The target is an exported protein from Alcaligenes, and the sequence shown may be one domain of it. The binder is a nanobody, a single antibody domain that makes most of its contacts through three loops, CDR1, CDR2 and CDR3. The structures and outcomes described here are all computed, not measured, so experiments could tell a different story.

Target sequence: MGGALVPMAQAQYVGPSSQKTFTNVEQVTKNAKDDDPVALRGKLVRKVSNETYVFADETGEIQVEIDDKIFPKEPVDANTTVEIVGEMDKAIVGTSEVDVKAITIVR

Starting nanobody sequence: QVQLQESGGGLVQTGGSLRLSCKASGRTSRVYAMAWSRQAPGKQREFVASISVIFGTAYYSGSVKGRFTVSRDNAKETVYLQMNDLKPEDSAVYYCAAAIGGSDVESLDLYDYWGRGTQVTVSS

Backbone model:
Amino acid sequence: MGGALVPMAQAQYVGPSSQKTFTNVEQVTKNAKDDDPVALRGKLVRKVSNETYVFADETGEIQVEIDDKIFPKEPVDANTTVEIVGEMDKAIVGTSEVDVKAITIVR
Amino acid sequence: QVQLQESGGGLVQTGGSLRLSCKASGRTSRVYAMAWSRQAPGKQREFVASISVIFGTAYYSGSVKGRFTVSRDNAKETVYLQMNDLKPEDSAVYYCAAAIGGSDVESLDLYDYWGRGTQVTVSS
């Protein structure tokens, strides 16, 4: 019997990286895996259905899910620039989406 | 689950400068915004500045815009507040805050985690 496994404290970065996060729609579409962190700046160009929008930047469009509880209280239209942070949700069936955790209007 | 520790407060003369620091620790992976607020005796806590952790986009109250600069060092999980041209009305306890979701980074209601504060006193 070996000695008890003692957990060693290890520094582990568990947050998003400001330098290597997917930062445009094309990168997300081509490279992001399920649950990968995503950070995008662009516009919500239309509403698709309840809590589902199309997000666009200069590289493409992608569906995003934004819970009504976190949606900005200020008006947002198709010309409003927003920053979103969330996670990729790769669908086995249906459309893959970004699951938005935070959204901020750029002023 | 997120702990915040402010430092850098102190006594400074009118027109002087201070730099505050706020280090985040714990379960910081979902923190997307950090902010500074302040509270003077007898007044309500008020928003000072906030910053997007990922994008570095900064927001300022009208009373500090042009004099204060918020910045971040994500490798150290630290946010700074550079305060220049300080005035007696800037005297307050300054609090760091962190948000894990939501949308209005200038609203203090967004922030879920708060530090214990650091005192800034600006003398004539």

Residues are numbered sequentially along each chain, so the nanobody numbers do not follow an antibody scheme.

In the starting model, the nanobody lies across strands of the target, with CDR3 also reaching a short helix and loop around the target's I70 and P72. From CDR2, the binder's F55 rests on the target's A39, L40, R41 and E83, I54 covers A39, and T57 hydrogen-bonds to E83. Y59 sits against T104, and its side chain hydrogen-bonds to the backbone of I105. In CDR3, the binder's G102 pairs backbone to backbone with the target's I103, S103 hydrogen-bonds through its side chain to the backbone of I70, V105 rests on T104, and E106 forms a salt bridge with R107. In CDR1, Y32 lies on A102, while R30 forms a salt bridge with E87 but also sits near the like-charged K101.

Each design below changes one or two binder residues and is compared with the incumbent, the best design so far.

### Design 1: G101E + L110V

Both edits fall in CDR3. The design ranks better than the starting nanobody and becomes the incumbent. G101 only grazes the target's K101 and A102; E101 lightly touches I70 and K101, and the whole pose shifts. Position 110 has no steady target contact before or after. A negative side chain near the target's positive K101 is a plausible help, but the edits arrive together, so neither can be credited alone.

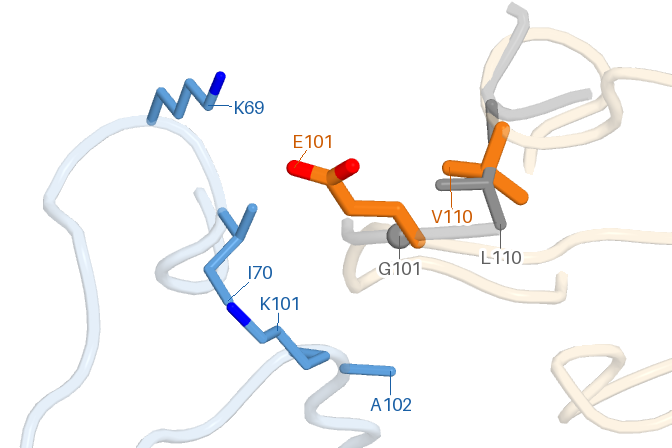
Close-up of G101E + L110V, with the old side chains in gray, the new ones in orange, and the target's K69, I70, K101 and A102 in blue. The close-ups each come from a single predicted structure, whose polar contacts are dashed; a bond that most other predictions lack is treated as absent in the text.

### Design 2: Y32F + D104I

One edit is in CDR1, the other in CDR3. This design ranks far worse, and the incumbent stays. In the incumbent, Y32 lies on the target's A102, and D104 sits near E74, which carries the same charge. With both edits, the model finds no placement it trusts. Removing D104's charge might have seemed helpful beside E74, so the contacts do not explain the loss, and the pair does not show which edit matters.

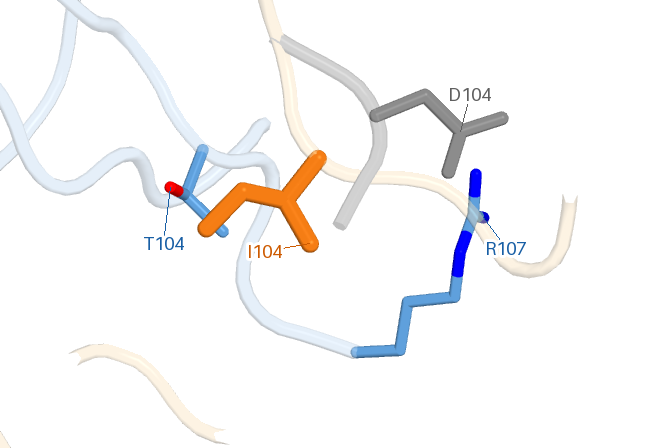
Close-up of D104I, with the target's T104 and R107.

### Design 3: F55K + E101K

These edits put a lysine in CDR2 and another in CDR3. By the model, the design is far less likely to bind, so the incumbent is kept. F55 had covered the target's A39, L40, R41 and E83, while E101 lightly touched I70 and K101. No dependable pose remains. A charged lysine is probably a poor replacement for phenylalanine against A39 and L40, though E101K could share the blame.

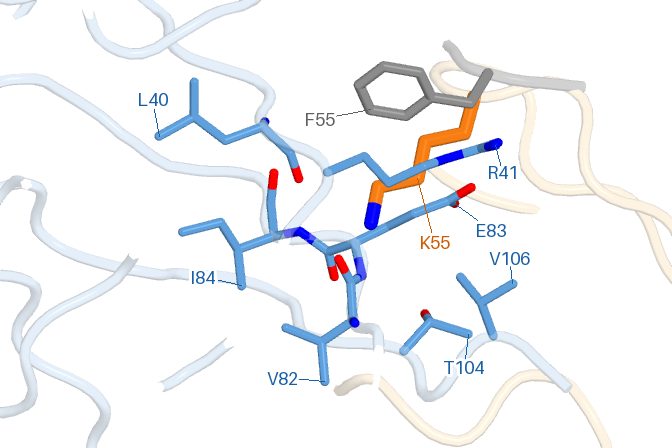
Close-up of F55K, laid onto the earlier design's pose, with the target's L40, R41, V82, E83, I84, T104 and V106.

### Design 4: S52A + E101Y

Here a CDR2 serine loses its hydroxyl and a CDR3 glutamate becomes an aromatic residue. The design ranks about level with the incumbent, which is retained. S52 hydrogen-bonds to the target's E83; A52 only brushes E83 and T104. Y101, however, rests more firmly on I70 and K101 than E101 did, and the binder's Y32 also gains contact with T104. The lost polar contact and the added packing may roughly cancel out.

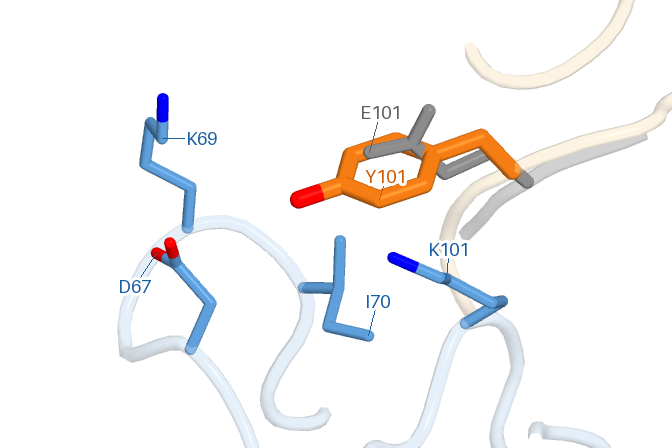
Close-up of E101Y, with the target's D67, K69, I70 and K101.

### Design 5: F55V

This single CDR2 edit keeps a hydrophobic side chain but makes it smaller and removes the ring. The predicted loss is large, and the incumbent stands. F55 spans the target's A39, L40, R41 and E83; with V55, the modelled complex loses its defined arrangement. Valine is probably too small to cover that patch. Since this is the only change, the loss belongs to position 55.

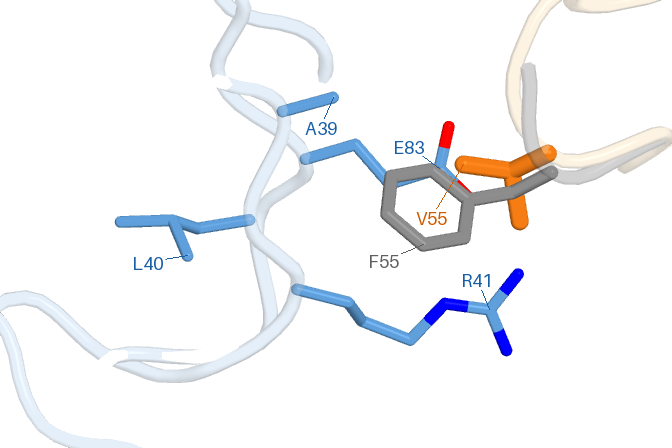
Close-up of F55V, laid onto the earlier design's pose, with the target's A39, L40, R41 and E83.

### Design 6: S52R + S103A

The first edit adds a positive charge in CDR2, and the second removes a hydroxyl in CDR3. The modelled interface deteriorates badly, leaving the incumbent in place. S52 had hydrogen-bonded to the target's E83. S103 had hydrogen-bonded to the backbone of I70 while resting on P72 and I103. Neither set of contacts survives in a reliable pose. Alanine cannot make the side-chain hydrogen bond, which may contribute, but the two effects cannot be separated.

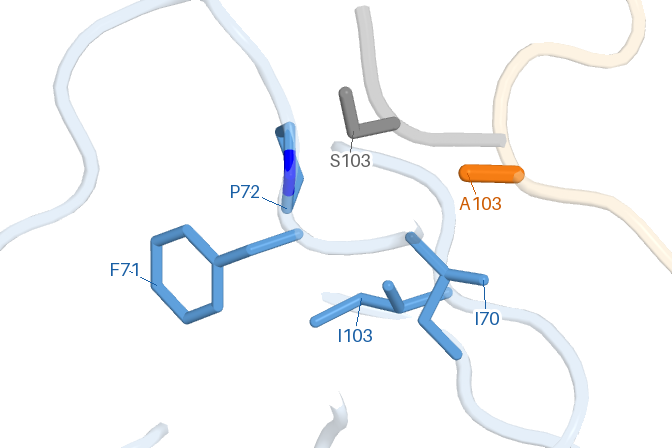
Close-up of S103A, with the target's I70, F71, P72 and I103.

### Design 7: S103P

Now S103 in CDR3 changes alone, to proline. The design ranks far worse, and the incumbent is unchanged. The serine's hydrogen bond to the backbone of the target's I70, and its contacts with P72 and I103, give way to an uncertain placement. Proline has no hydroxyl with which to replace that bond, a likely part of the problem.

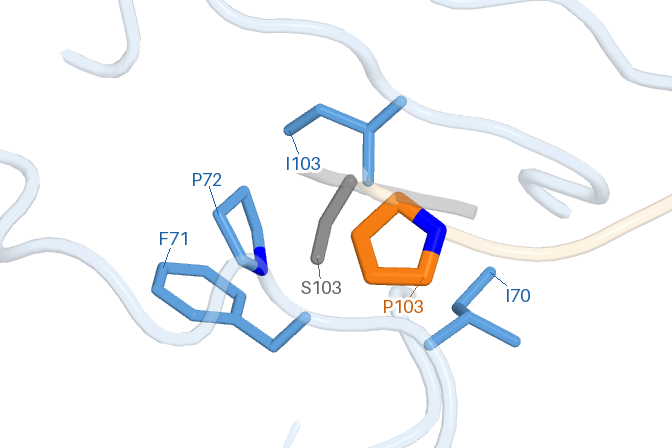
Close-up of S103P, with the target's I70, F71, P72 and I103.

### Design 8: G102P

This edit puts proline one position earlier in CDR3. It brings another large predicted loss, so the incumbent remains. G102 pairs through its backbone with the backbone of the target's I103, and the model cannot place P102 with confidence. Proline is rigid and limited in backbone hydrogen bonding, so it is probably unsuited to this strand-like contact.

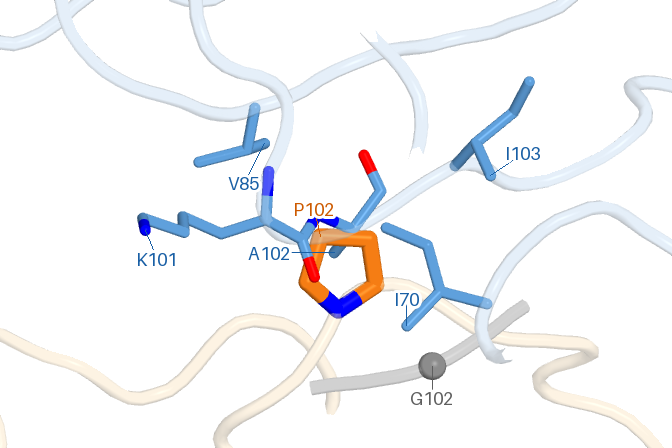
Close-up of G102P, laid onto the earlier design's pose, with the target's I70, V85, K101, A102 and I103.

### Design 9: F55W + E101T

The CDR2 phenylalanine becomes a larger aromatic residue, and the CDR3 glutamate becomes a small polar one. By the model, this design is much less likely to bind than the incumbent, which stays. F55's contacts with the target's A39, L40, R41 and E83 are no longer reliably modelled, nor is E101's light touch on I70 and K101. Tryptophan keeps an aromatic ring but may be too bulky here; the accompanying E101T leaves that uncertain.

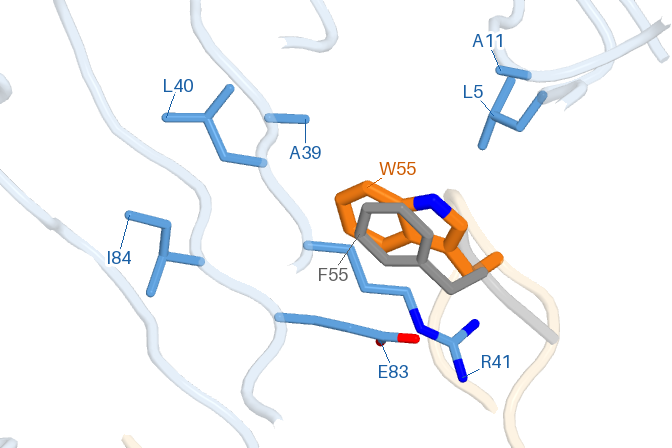
Close-up of F55W, with the target's L5, A11, A39, L40, R41, E83 and I84.

### Design 10: Y32F

This CDR1 edit removes only the tyrosine's hydroxyl. The design ranks far better and becomes the new incumbent. F32 still rests on the target's A102, and the binder's I54 gains contact with V85, although S52 loses its hydrogen bond to E83. Tyrosine's hydroxyl had no listed hydrogen bond, so the less polar ring may simply suit A102 better. The same edit was half of design 2, on the same background, which points to D104I as the source of that design's trouble.

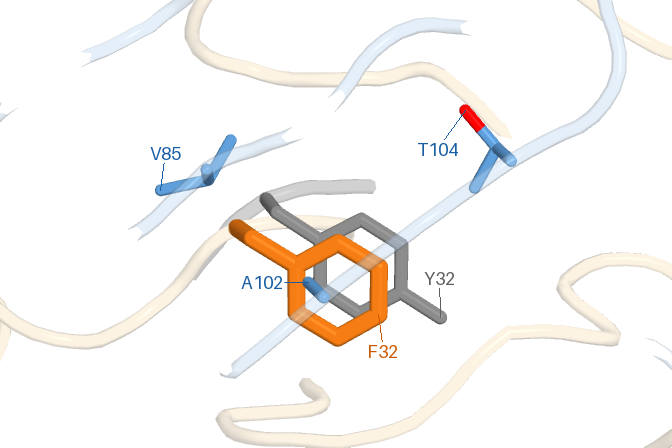
Close-up of Y32F, with the target's V85, A102 and T104.

### Design 11: S103N

Asparagine replaces the CDR3 serine with a larger polar side chain. The design ranks worse, though not drastically so, and the incumbent holds. N103 still hydrogen-bonds to the backbone of the target's I70 and adds F71's backbone; it rests on I70, F71 and P72 but no longer on I103. Elsewhere, F32 reaches V85 and S52 regains its bond to E83, while I54 loses V85 and E101 loses I70. The contacts are mixed and do not clearly explain the decline; asparagine's extra size may be a factor.

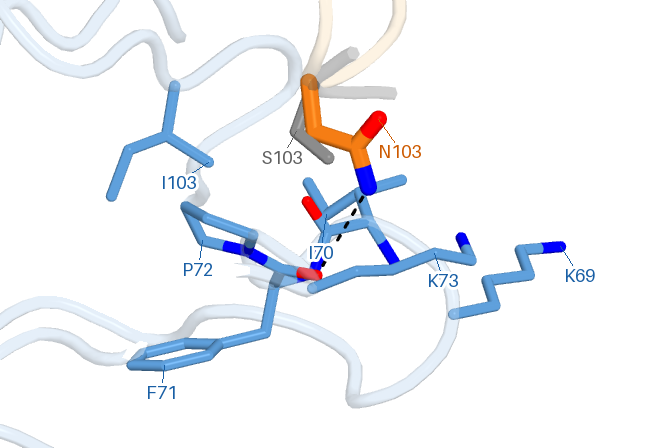
Close-up of S103N, with the target's K69, I70, F71, P72, K73 and I103.

### Design 12: D104V

A negative CDR3 side chain becomes a hydrophobic one. The modelled interface suffers a large setback, and the incumbent is kept. In this incumbent, D104 lies against the target's K73, whereas V104 leaves no trustworthy pose. Losing a negative charge beside a lysine is a plausible cause, and no second edit clouds the result.

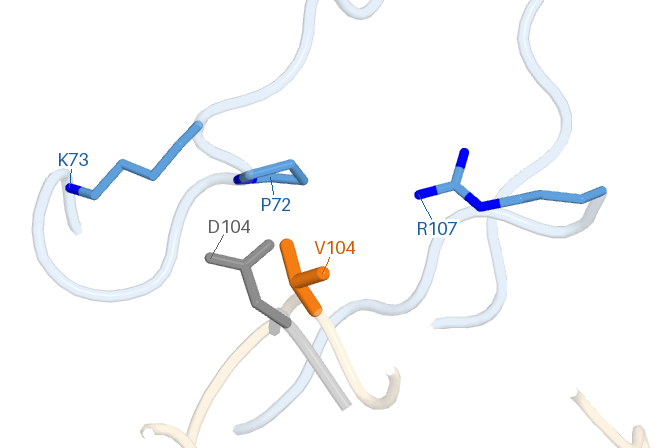
Close-up of D104V, with the target's P72, K73 and R107.

### Design 13: T57E + D104Y

The edits add a negative charge in CDR2 and remove one in CDR3. This design ranks far below the incumbent, which does not change. T57 had hydrogen-bonded to the target's E83, and D104 had lain against K73; neither contact is confidently retained. E57 would bring like charge towards E83, a likely conflict, but D104Y may be enough to cause the loss.

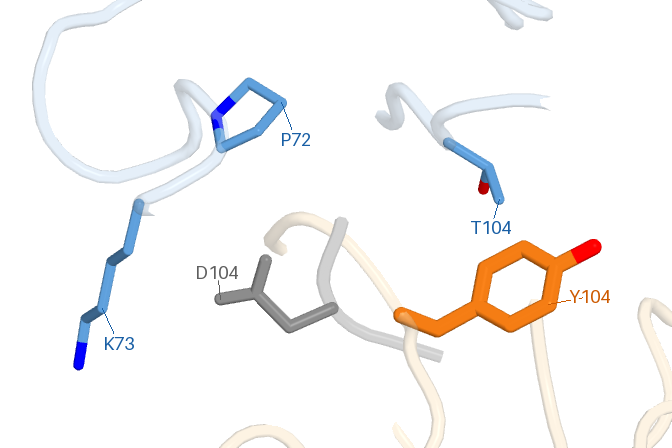
Close-up of D104Y, with the target's P72, K73 and T104.

### Design 14: S103M + D104M

Two neighbouring polar residues in CDR3 both become methionine. A large predicted loss follows, and the incumbent stays. S103's hydrogen bond to the backbone of the target's I70, its contacts with P72 and I103, and D104's contact with K73 all lose their reliable placement. Methionine offers neither serine's hydroxyl nor aspartate's charge, though the separate costs are unknown.

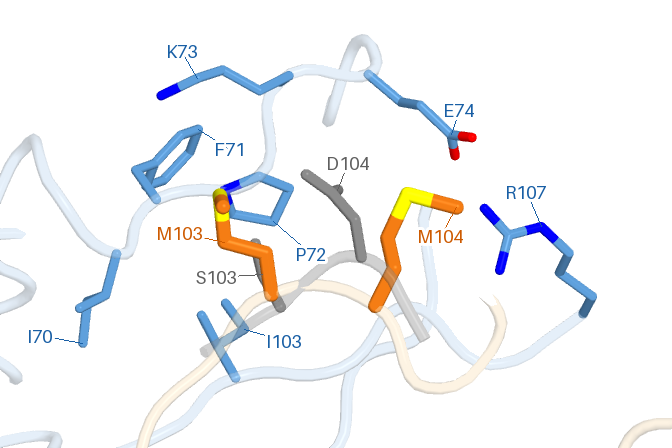
Close-up of S103M + D104M, with the target's I70, F71, P72, K73, E74, I103 and R107.

### Design 15: Y59L + S103L

Leucine replaces a CDR2 tyrosine and a CDR3 serine. The design ranks far worse than the incumbent, which is retained. Y59 had hydrogen-bonded through its side chain to the backbone of the target's I105, and S103 to that of I70. The model no longer gives a confident pose. Leucine can make neither side-chain hydrogen bond, a probable handicap at both sites, but the share due to each is unresolved.

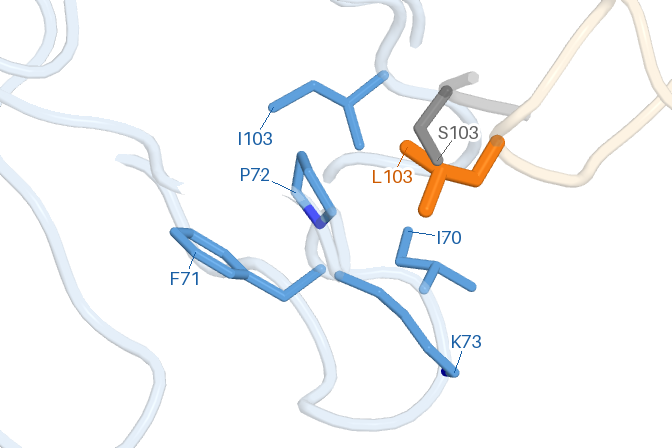
Close-up of S103L, with the target's I70, F71, P72, K73 and I103.

### Design 16: R30Q + S52T

The first edit makes a CDR1 side chain neutral; the second gives a CDR2 residue an extra methyl group while keeping its hydroxyl. The design ranks better and replaces the incumbent. R30 had no steady target contact in that incumbent, whereas Q30 forms a hydrogen bond to the target's K101 through its own backbone. S52 only grazed E83, but T52 hydrogen-bonds to it. These new bonds may outweigh the lost contacts of I54 with V85 and E101 with I70, though the edits' separate effects are unknown.

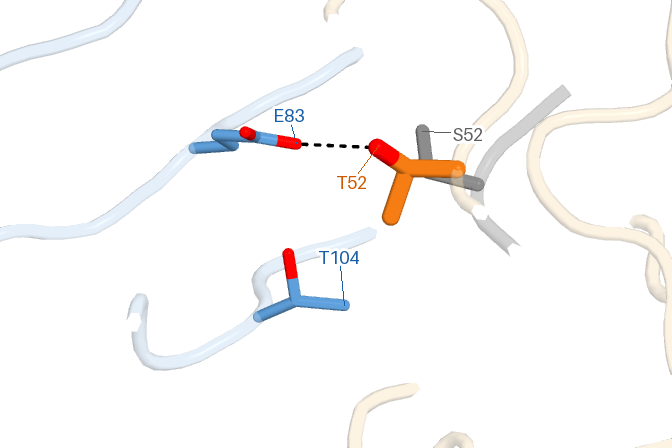
Close-up of S52T, with the target's E83 and T104.

### The overall best

Design 16 is the overall best, ranking far better than the starting nanobody by prediction. It carries R30Q, Y32F, S52T, G101E and L110V.

Final nanobody sequence: QVQLQESGGGLVQTGGSLRLSCKASGRTSQVFAMAWSRQAPGKQREFVASITVIFGTAYYSGSVKGRFTVSRDNAKETVYLQMNDLKPEDSAVYYCAAAIEGSDVESLDVYDYWGRGTQVTVSS

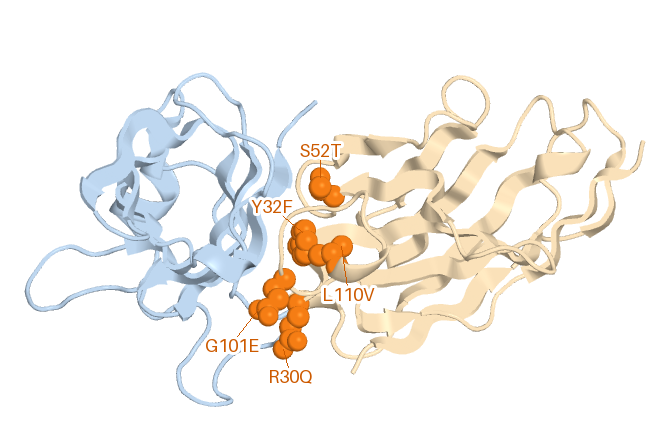
The whole final complex, with the target in pale blue, the binder in pale orange, and the side chains that differ from the start as orange spheres.

### What this target wants from a binder

The predictions favor a hydrophobic centre framed by well-placed polar contacts. At binder position 55, phenylalanine suits the patch formed by the target's A39, L40, R41 and E83. Valine alone fails there, and lysine and tryptophan fail in pairs, so both size and character seem to matter. At position 32, phenylalanine is clearly favored over tyrosine against A102.

In CDR3, keep G102 free to pair with the backbone of I103, and avoid proline there. Position 103 favors a small side chain with a hydroxyl, as in serine, near I70. Proline and asparagine each do worse alone; alanine, methionine and leucine appear only in losing pairs. Position 104 favors aspartate near K73: valine fails alone, and isoleucine, tyrosine and methionine fail in combinations.

Other preferences are less certain. Threonine at 52 fits beside E83, but its gain is shared with R30Q. Glutamate at 101 suits the neighbourhood of K101, though it arrived with L110V, and tyrosine there roughly held level alongside S52A. T57 and Y59 are worth keeping for their hydrogen bonds to E83 and the backbone of I105, but their replacements were tried only with changes at sensitive CDR3 positions. Overall, the predictions advise against extra negative charge near E83, against losing the negative charge near K73, and against disturbing CDR3's backbone pairing.